Nanobody variants at the loop face of a putative pterin-4-alpha-carbinolamine dehydratase

The most distinctive feature of this site is a tryptophan in a target loop, with a glycine before it and an aspartate after it. The target is a putative pterin-4-alpha-carbinolamine dehydratase from Piscirickettsiaceae, and the sequence may cover one domain of it. The binder is a nanobody. All structures and binding effects described here are computed by a structure prediction model; none has been measured in a laboratory.

Target sequence: MTTEIALKDQSCETIEKGSKAMIIPRIESYLSQMPGWDVPLDYQTLTKTFSFKNYHQTVAFVNAITWVAHKEDHHPEICFGYNECKVILTTHSIKGISQNDFIMAAKIDALLD

Starting nanobody sequence: QVQLVESGGGSVQAGGSLRLSCAASGSVSGIKSMGWFRQAPGKEREGVAALRRDDSTTYYANSVKGRFTVSLDNAKNTVYLQMNSLKPEDTALYYCAARVTSKGTSKHNIFRTYWGQGTQVTVSA

The predicted pose of the binder on its target:
């Protein structure tokens, strides 16, 4: 794996029609660097659950994610309740995982720095 | 560490069946899921079937749905792949994989995948 610039500092890019999903060795390499993020063995989605003290903090986090998603034009599925927020990332156009999913995951993690 | 040992590969004519087994040993309590992948010469490794340990949820690649069945024996930490109605395009090196929770930084776990050495399946026309 070669990493020139931190994922959180990269920008999501338009995925060309017909592009291939990220191959398994590359996904595994990124996962080793990303605590709490998981990819089920179908390799379709990248997921993490975040926990908070209360509903206010949970909703604030959700709103922060939506702002990042808007700027990057790459939108996770977000499921949340009183004190937990589950984030699900995938790239629908390639029916799998792309660099954009990992970029978003890193930017979402950075919201809690 | 988790070690994975596959068995059950071999040669069979199209339409035939094979049953693969993969026994996990070592630090097996952290295994979240187990599954099967395959790689034909000149191709990238692709997922075939997988099963989550906690709720037995299964996944199948579209190319094998209806023909292959994955199952898990939790007492033996062994995952099986029953392959029926085999086709020449199923010819590949089949790998067992286990997704394992390991301690990460601070309060978060890191999920790692362990791979077996692979077992060859050859389907002749």
């Amino acid at each position: 794996m070669t990493t020139e610039i931190a994922l959180k500092d990269q920008s999501c890019e338009t995925i060309e029609k017909g592009s291939k999903a990220m191959i398994i060795p590359r996904i595994e390499s990124y996962l080793s660097q990303m605590p709490g993020w998981d990819v089920p063995l179908d390799y379709q989605t990248l997921t993490k659950t975040f926990s908070f003290k209360n509903y206010h903090q949970t909703v604030a986090f959700v709103n922060a994610i939506t702002w990042v998603a808007h700027k990057e034009d790459h939108h996770p599925e977000i499921c949340f309740g009183y004190n937990e927020c589950k984030v699900i990332l995938t790239t629908h156009s390639i029916k799998g995982i792309s660099q954009n999913d990992f970029i978003m995951a890193a930017k979402i993690d950075a919201l809690l720095d | 560490q988790v070690q994975l040992v596959e068995s059950g590969g071999g040669s069979v004519q199209a339409g035939g069946s094979l049953r693969l087994s993969c026994a996990a040993s070592g630090s097996v309590s952290g295994i979240k899921s187990m599954g099967w992948f395959r790689q034909a010469p000149g191709k990238e490794r692709e997922g075939v079937a997988a099963l989550r340990r906690d709720d037995s949820t299964t996944y199948y690649a579209n190319s094998v749905k209806g023909r292959f069945t994955v199952s898990l024996d939790n007492a033996k930490n062994t995952v099986y792949l029953q392959m029926n109605s085999l086709k020449p395009e199923d010819t590949a090196l089949y790998y067992c994989a286990a997704r394992v929770t390991s301690k990460g930084t601070s309060k978060h776990n890191i999920f790692r995948t362990y791979w077996g050495q692979g077992t060859q399946v050859t389907v002749s026309a």

The tryptophan is W37 of the target, and its neighbour D38 supplies negative charge. Around them lie nonpolar loop residues (M34, P35, P40, L41), the polar D42 and Y43, and a helix carrying I24, E28, L31 and S32. In the starting design, binder K32 (CDR1) forms a salt bridge with D38. Binder R99 (CDR3) pairs with E28 and D38 and hydrogen-bonds to the backbone of V39. Binder F111 (CDR3) lies against G36, W37 and D38. This design is the first template; each variant below is compared with the template current at that point.

1. The first variant joins two CDR3 mutations, I110P/F111L. I110 makes only light contact with target L31, S32 and P35, while F111 covers G36, W37 and D38. The variant is predicted to bind worse, and the template is unchanged. The model does not settle on a reliable placement for it, so its new contacts cannot be read. One plausible factor is that leucine lacks the aromatic ring that F111 sets against W37.

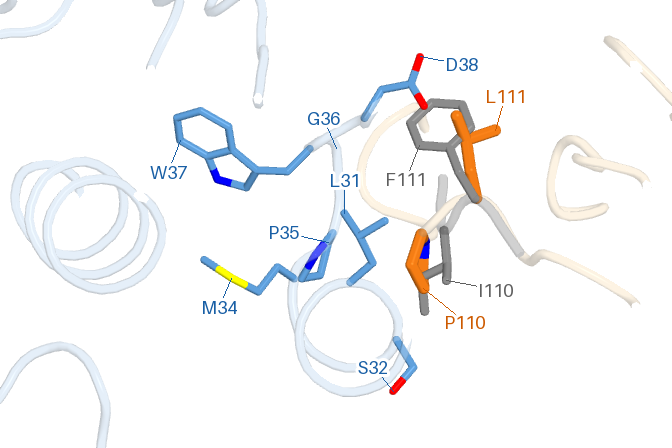
Close-up of F111L and I110P near target residues P35, G36, W37 and D38, with the old side chains gray, the new ones orange and the target's residues blue. These views use one predicted model apiece and draw its polar contacts as dashes; the description keeps to bonds found in a majority of the models.

2. G35T/R112N/T113A changes one CDR1 residue and two in CDR3. G35 lightly meets target L41, R112 has no lasting contact, and T113 hydrogen-bonds to E28. The variant ranks lower, so the template stays. Again the predicted placement is too uncertain to yield contacts. Alanine at 113 is short and nonpolar, and may leave little to engage E28, but the three mutations are not separated.

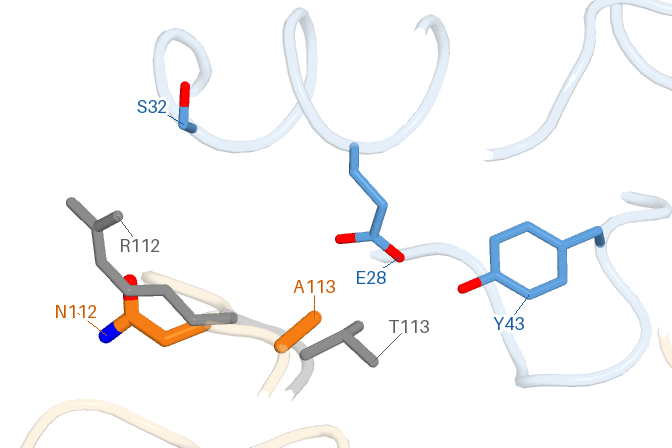
Close-up of T113A and R112N near target residues E28, S32 and Y43, with the variant laid onto the earlier design's pose.

3. Y59R/H108F/I110F alters CDR2 and CDR3. Y59 rests on target D42, H108 on P35, and I110 only grazes L31, S32 and P35. The predicted effect is essentially neutral, and the template is kept. R59 gains a salt bridge with D42, F108 still meets P35, and F110 now covers S32, Q33, M34 and P35. The contacts do not explain why these additions bring no predicted gain.

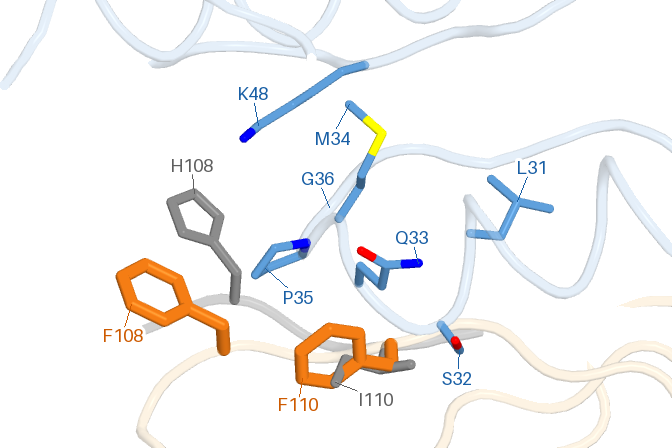
Close-up of H108F and I110F near target residues S32, Q33, M34 and P35.

4. Y59K/A97V/T105E places a lysine in CDR2 and two new side chains in CDR3. Y59 rests on target D42, A97 lightly meets L41, and T105 lightly meets P35. This variant comes out behind in the prediction, leaving the template as it was. No dependable pose is available. Lysine could in principle pair with D42, so the cause stays open.

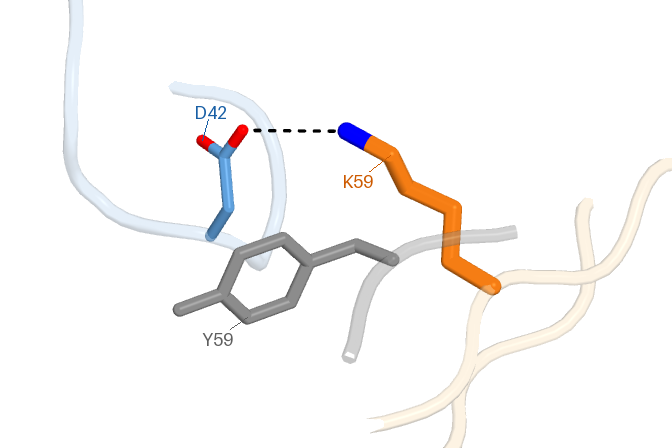
Close-up of Y59K near target residue D42.

5. R52E/F111Y/T113L touches CDR2 once and CDR3 twice. R52 has no lasting target contact, F111 covers G36, W37 and D38, and T113 hydrogen-bonds to E28. The variant scores far above the template and replaces it. Y111 keeps all three of the phenylalanine's contacts, L113 lies against E28, and E52 lightly meets P40 and L41. Elsewhere, Y59 gains contact with P40, while framework W115 loses I24. Tyrosine keeps the aromatic ring and adds a polar hydroxyl, which may suit a surface holding both W37 and D38, though the gain belongs to the three mutations together.

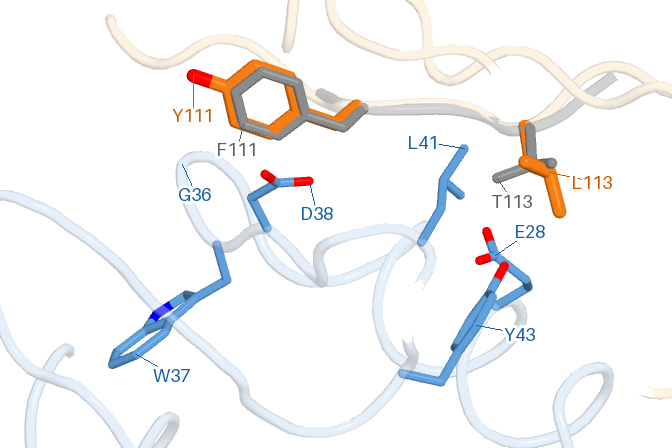
Close-up of F111Y and T113L near target residues E28, G36, W37 and D38.

6. N109P/I110L changes two adjacent CDR3 residues. The backbone of N109 hydrogen-bonds with the backbone of target G36, and I110 has no lasting contact in this template. The predicted effect is positive, and the variant becomes the new template. P109 retains the backbone bond, while L110 now rests on M34 and P35. Nonpolar leucine probably suits these nonpolar residues, but the proline may contribute as well.

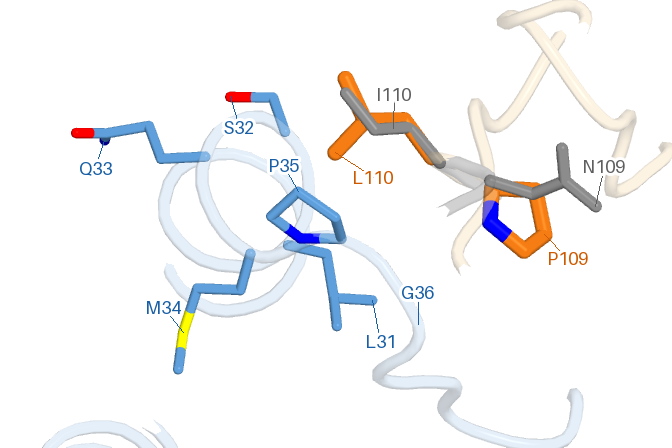
Close-up of I110L and N109P near target residues M34, P35 and G36.

7. S33K/Y111F combines CDR1 and CDR3. S33 rests on target L41, and Y111 covers G36, W37 and D38. The variant ranks far lower, and the template is retained. K33 forms a salt bridge with D38 and meets P40 and L41, but K32 loses its own salt bridge with D38. F111 keeps only D38, E52 now brings like charge close to D38, and L110 gains Q33. The new lysine thus seems to exchange one charge pair for another rather than add one.

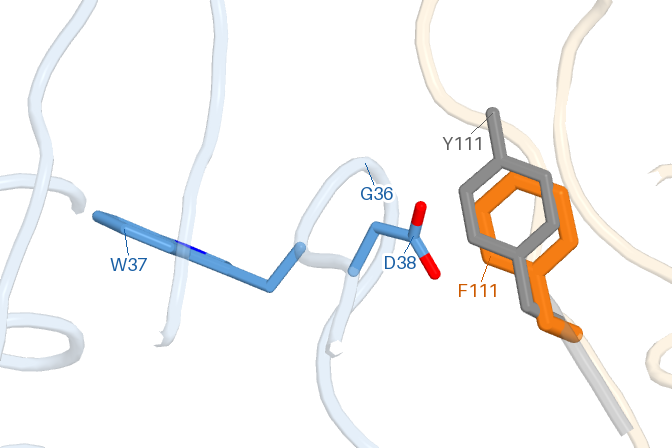
Close-up of Y111F near target residues G36, W37 and D38.

8. G35M/Y111H again pairs CDR1 with CDR3. G35 grazes target L41, and Y111 covers G36, W37 and D38. This variant is predicted to bind far worse, so the template does not change. H111 has only light contact with L31, S32, W37 and D38, and M35 only grazes Y43. S33 and F37 lose L41, while Y59 exchanges P40 for L41 and E52 gains L41. Histidine's smaller, more polar ring may cover W37 less well than tyrosine does.

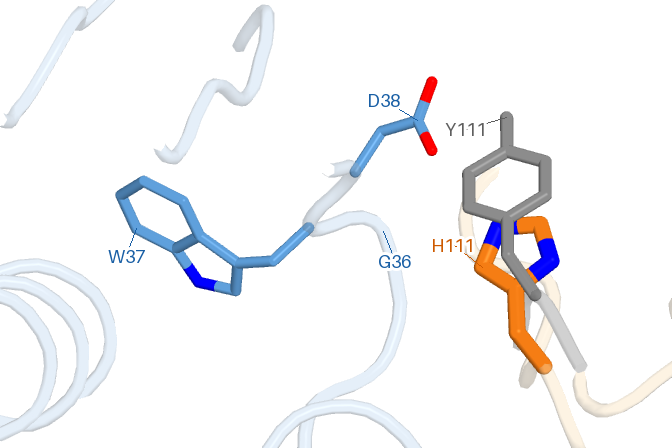
Close-up of Y111H near target residues G36, W37 and D38.

9. R99K/P109Y alters two CDR3 positions. R99 forms salt bridges with target E28 and D38, and its side chain hydrogen-bonds to Y43 and to the backbone of V39. P109 holds the backbone bond with G36. The variant comes out far behind in the prediction, and the template stands. K99 keeps D38 and the V39 backbone but loses E28 and Y43; Y109 keeps the bond to G36. Lysine's smaller charged group probably cannot serve as many partners as arginine's.

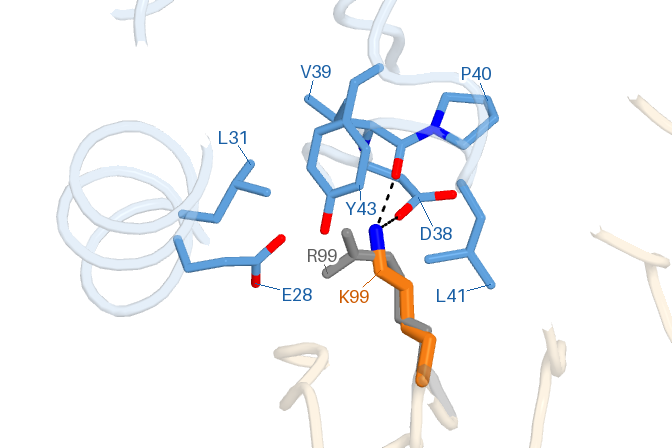
Close-up of R99K near target residues E28, D38, V39 and Y43.

10. K32H/S33H/L113M spans CDR1 and CDR3. K32 forms a salt bridge with target D38, S33 rests on L41, and L113 on E28. The predicted effect is strongly negative; the template is not replaced. H32 only grazes D38, whereas H33 and M113 keep their predecessors' contacts. L110 gains Q33, and Y111 loses W37. Histidine is mostly uncharged at neutral pH, so it is likely a weaker partner for D38.

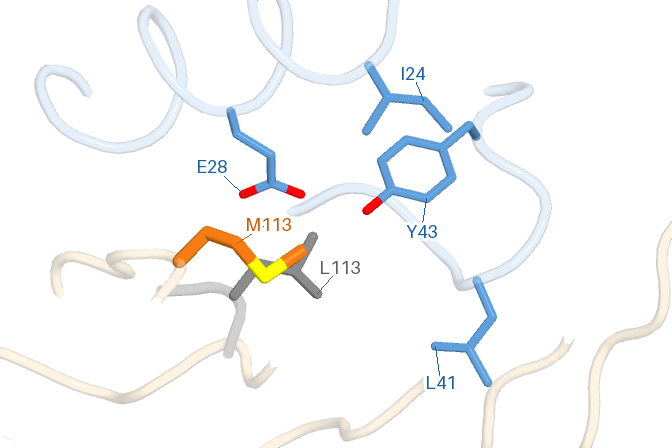
Close-up of L113M near target residues I24, E28, L41 and Y43.

11. G35S/Y59F joins CDR1 and CDR2. G35 grazes target L41, and Y59 rests on P40 and D42. The variant scores far below the template, which is carried on. S35 has no lasting contact, and F59 meets L41 and D42 instead. S33 and F37 lose L41 and Y111 loses W37, while E52 gains L41 and L110 gains Q33. Phenylalanine lacks the hydroxyl that tyrosine can offer near polar D42, which may matter here.

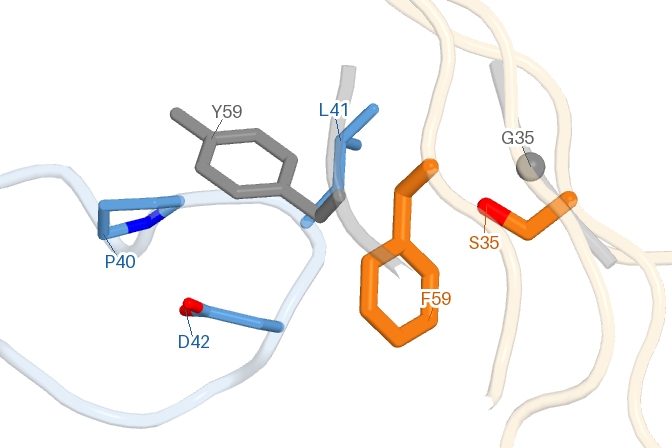
Close-up of Y59F and G35S near target residues P40, L41 and D42.

12. K32R/Y59R/R99Q alters all three CDRs. K32 pairs with target D38, Y59 rests on P40 and D42, and R99 engages E28, D38, Y43 and the V39 backbone. This variant ranks far lower, so the template persists. R32 preserves the salt bridge with D38, and R59 keeps D42 only. Q99 still hydrogen-bonds to the V39 backbone and lies against L41, but its salt bridges are gone. P109 loses its backbone bond with G36, Y111 loses W37, and W115 gains I24. Uncharged glutamine cannot replace arginine's charge pairing, a likely part of the predicted loss.

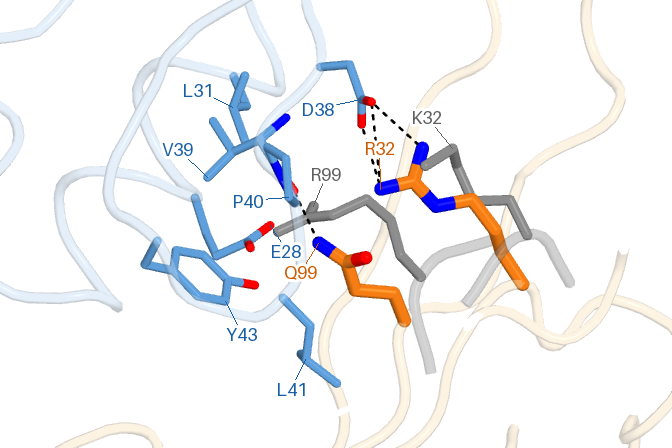
Close-up of R99Q and K32R near target residues E28, D38, V39 and L41.

13. S33W/Y59F returns to CDR1 and CDR2. S33 rests on target L41, and Y59 on P40 and D42. The variant is predicted to bind far worse, and the template remains. W33 meets L41 just as serine did, F59 meets L41 and D42, L110 gains Q33, and Y111 loses W37. The much larger tryptophan brings no additional partner, and its bulk may disturb the surroundings.

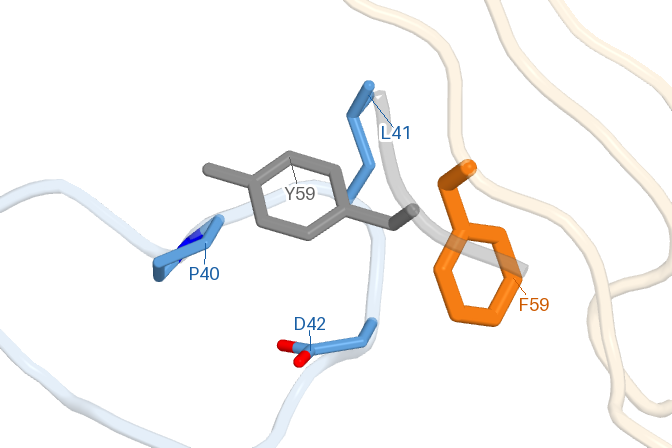
Close-up of Y59F near target residues P40, L41 and D42.

14. R99M/P109K changes CDR3 alone. R99 engages target E28, D38, Y43 and the V39 backbone, and P109 holds the backbone bond with G36. The variant falls far behind in the prediction, and the template is kept. The pose is too uncertain to assign contacts. Methionine carries no charge to answer E28 and D38, which may contribute.

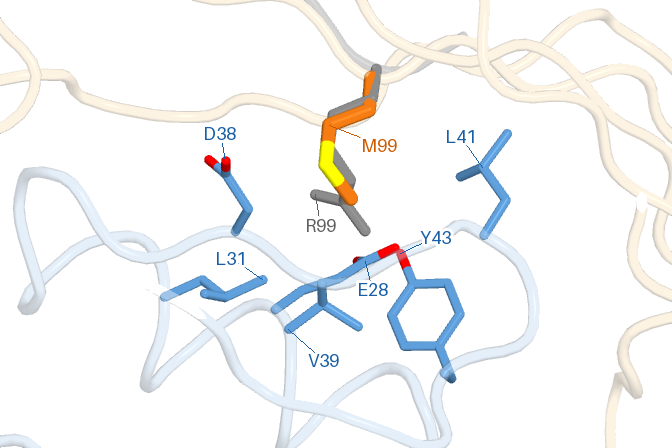
Close-up of R99M near target residues E28, D38, V39 and Y43.

15. R99I/Y111N/L113E alters three CDR3 positions. R99 engages target E28, D38, Y43 and the V39 backbone; Y111 covers G36, W37 and D38; L113 rests on E28. The predicted effect is strongly negative, and the template is unaltered. The model gives no trustworthy contacts. The glutamate would place negative charge near the like-charged E28, a possible source of repulsion.

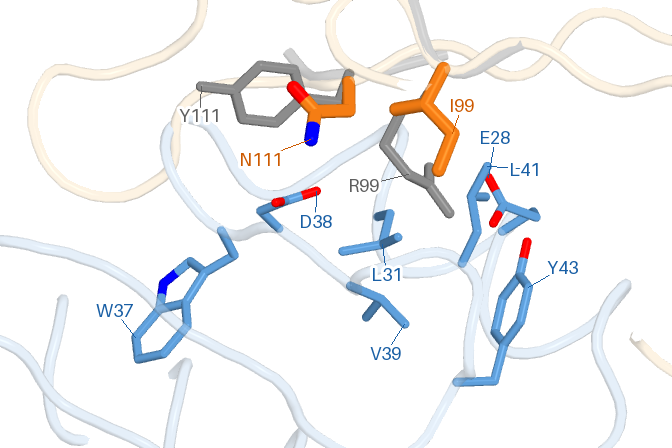
Close-up of R99I and Y111N near target residues E28, W37, D38 and V39, with the variant laid onto the earlier design's pose.

16. Y59F/L110V/Y111V changes CDR2 and two neighbours in CDR3. Y59 rests on target P40 and D42, L110 on M34 and P35, and Y111 on G36, W37 and D38. The variant scores below the template, which continues. F59 keeps both contacts and V110 meets S32 and P35, but V111 touches only L31. Valine is small and has no aromatic ring, so it probably covers W37 poorly.

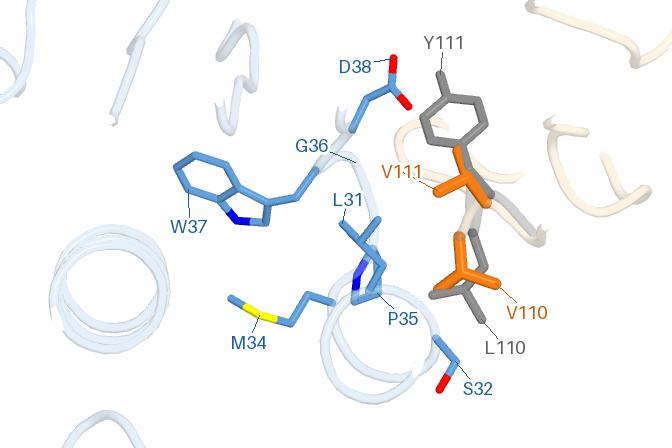
Close-up of L110V and Y111V near target residues L31, S32, P35 and W37.

17. K103Y/K107G/H108T alters three CDR3 residues. K103 and K107 have no lasting target contact, while H108 rests on target P35 and K48. The variant comes out ahead in the prediction and becomes the template. T108 keeps P35 but not K48, and Y103 and G107 still have no lasting contact. These contacts do not account for the gain.

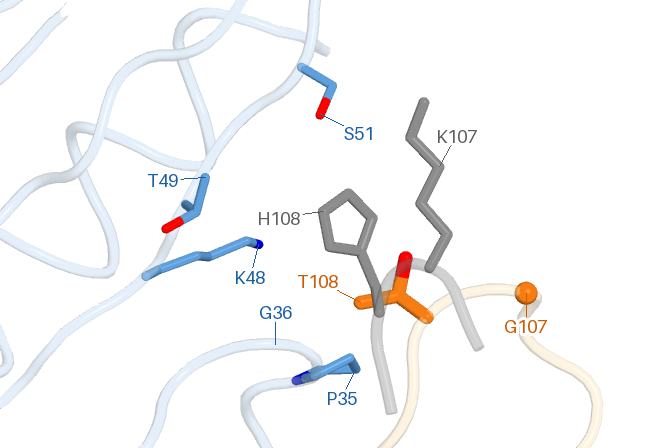
Close-up of H108T and K107G near target residues P35, G36 and K48.

18. Y59L/L110N/Y111H changes CDR2 and CDR3. Y59 rests on target P40 and D42, L110 on S32, M34 and P35, and Y111 on G36, W37 and D38. The variant ranks far lower, and the template holds. Its contacts cannot be read with confidence. Polar asparagine is probably a poor match for nonpolar M34 and P35.

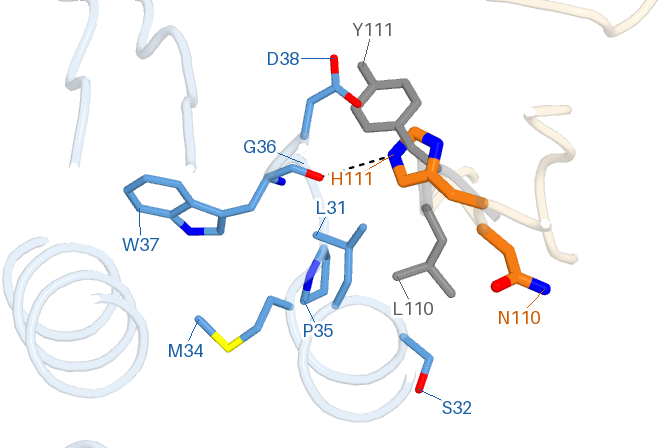
Close-up of Y111H and L110N near target residues M34, P35, W37 and D38.

The best design overall is the variant of paragraph 17, which is predicted to bind far better than the starting nanobody. Its interface is modelled with confidence.

Final nanobody sequence: QVQLVESGGGSVQAGGSLRLSCAASGSVSGIKSMGWFRQAPGKEREGVAALERDDSTTYYANSVKGRFTVSLDNAKNTVYLQMNSLKPEDTALYYCAARVTSYGTSGTPLYRLYWGQGTQVTVSA

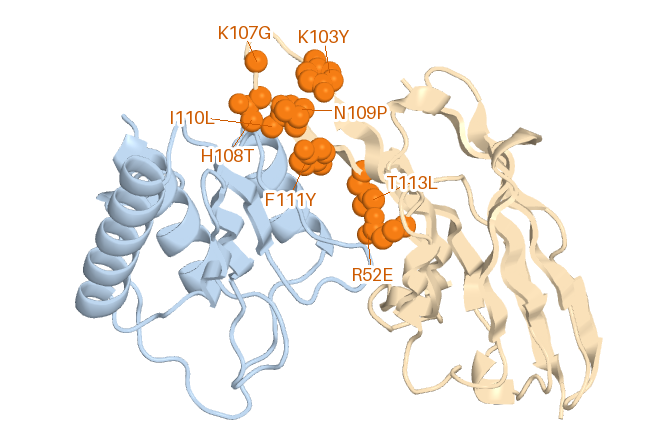
The whole final complex, with the target pale blue, the binder pale orange and the side chains that differ from the start shown as orange spheres.

Taken together, the predictions favor a binder that meets this target with positive charge beside an aromatic and nonpolar CDR3. Position 99 calls for arginine, which reaches E28, D38, Y43 and the V39 backbone; lysine, glutamine, methionine and isoleucine all appear in variants that rank far lower, though always with other mutations. Position 32 favors a positive charge facing D38. Arginine there keeps the salt bridge, but its variant also loses R99, so it is not fairly tested.

At position 111, tyrosine is the favored cover for G36, W37 and D38. Leucine, histidine, asparagine and valine all occur in lower-ranking variants, and phenylalanine served the start but fares badly when it returns alongside S33K. Position 110 favors a nonpolar side chain of leucine's size against M34 and P35: phenylalanine gives no gain, and proline, valine and asparagine appear only in losing combinations. Position 113 favors leucine beside E28, where a glutamate risks repulsion. Proline at 109 and threonine at 108 belong to the best design, but their separate effects are unknown.

In CDR1 and CDR2, caution is the safer reading. The predictions favor keeping serine at 33, glycine at 35 and tyrosine at 59, since no replacement there improves the predicted binding, although none is tested alone. More contacts do not guarantee a better prediction, as paragraph 3 shows. What to avoid is losing the charge pairing at E28 and D38, uncovering W37, or placing polar side chains against M34 and P35.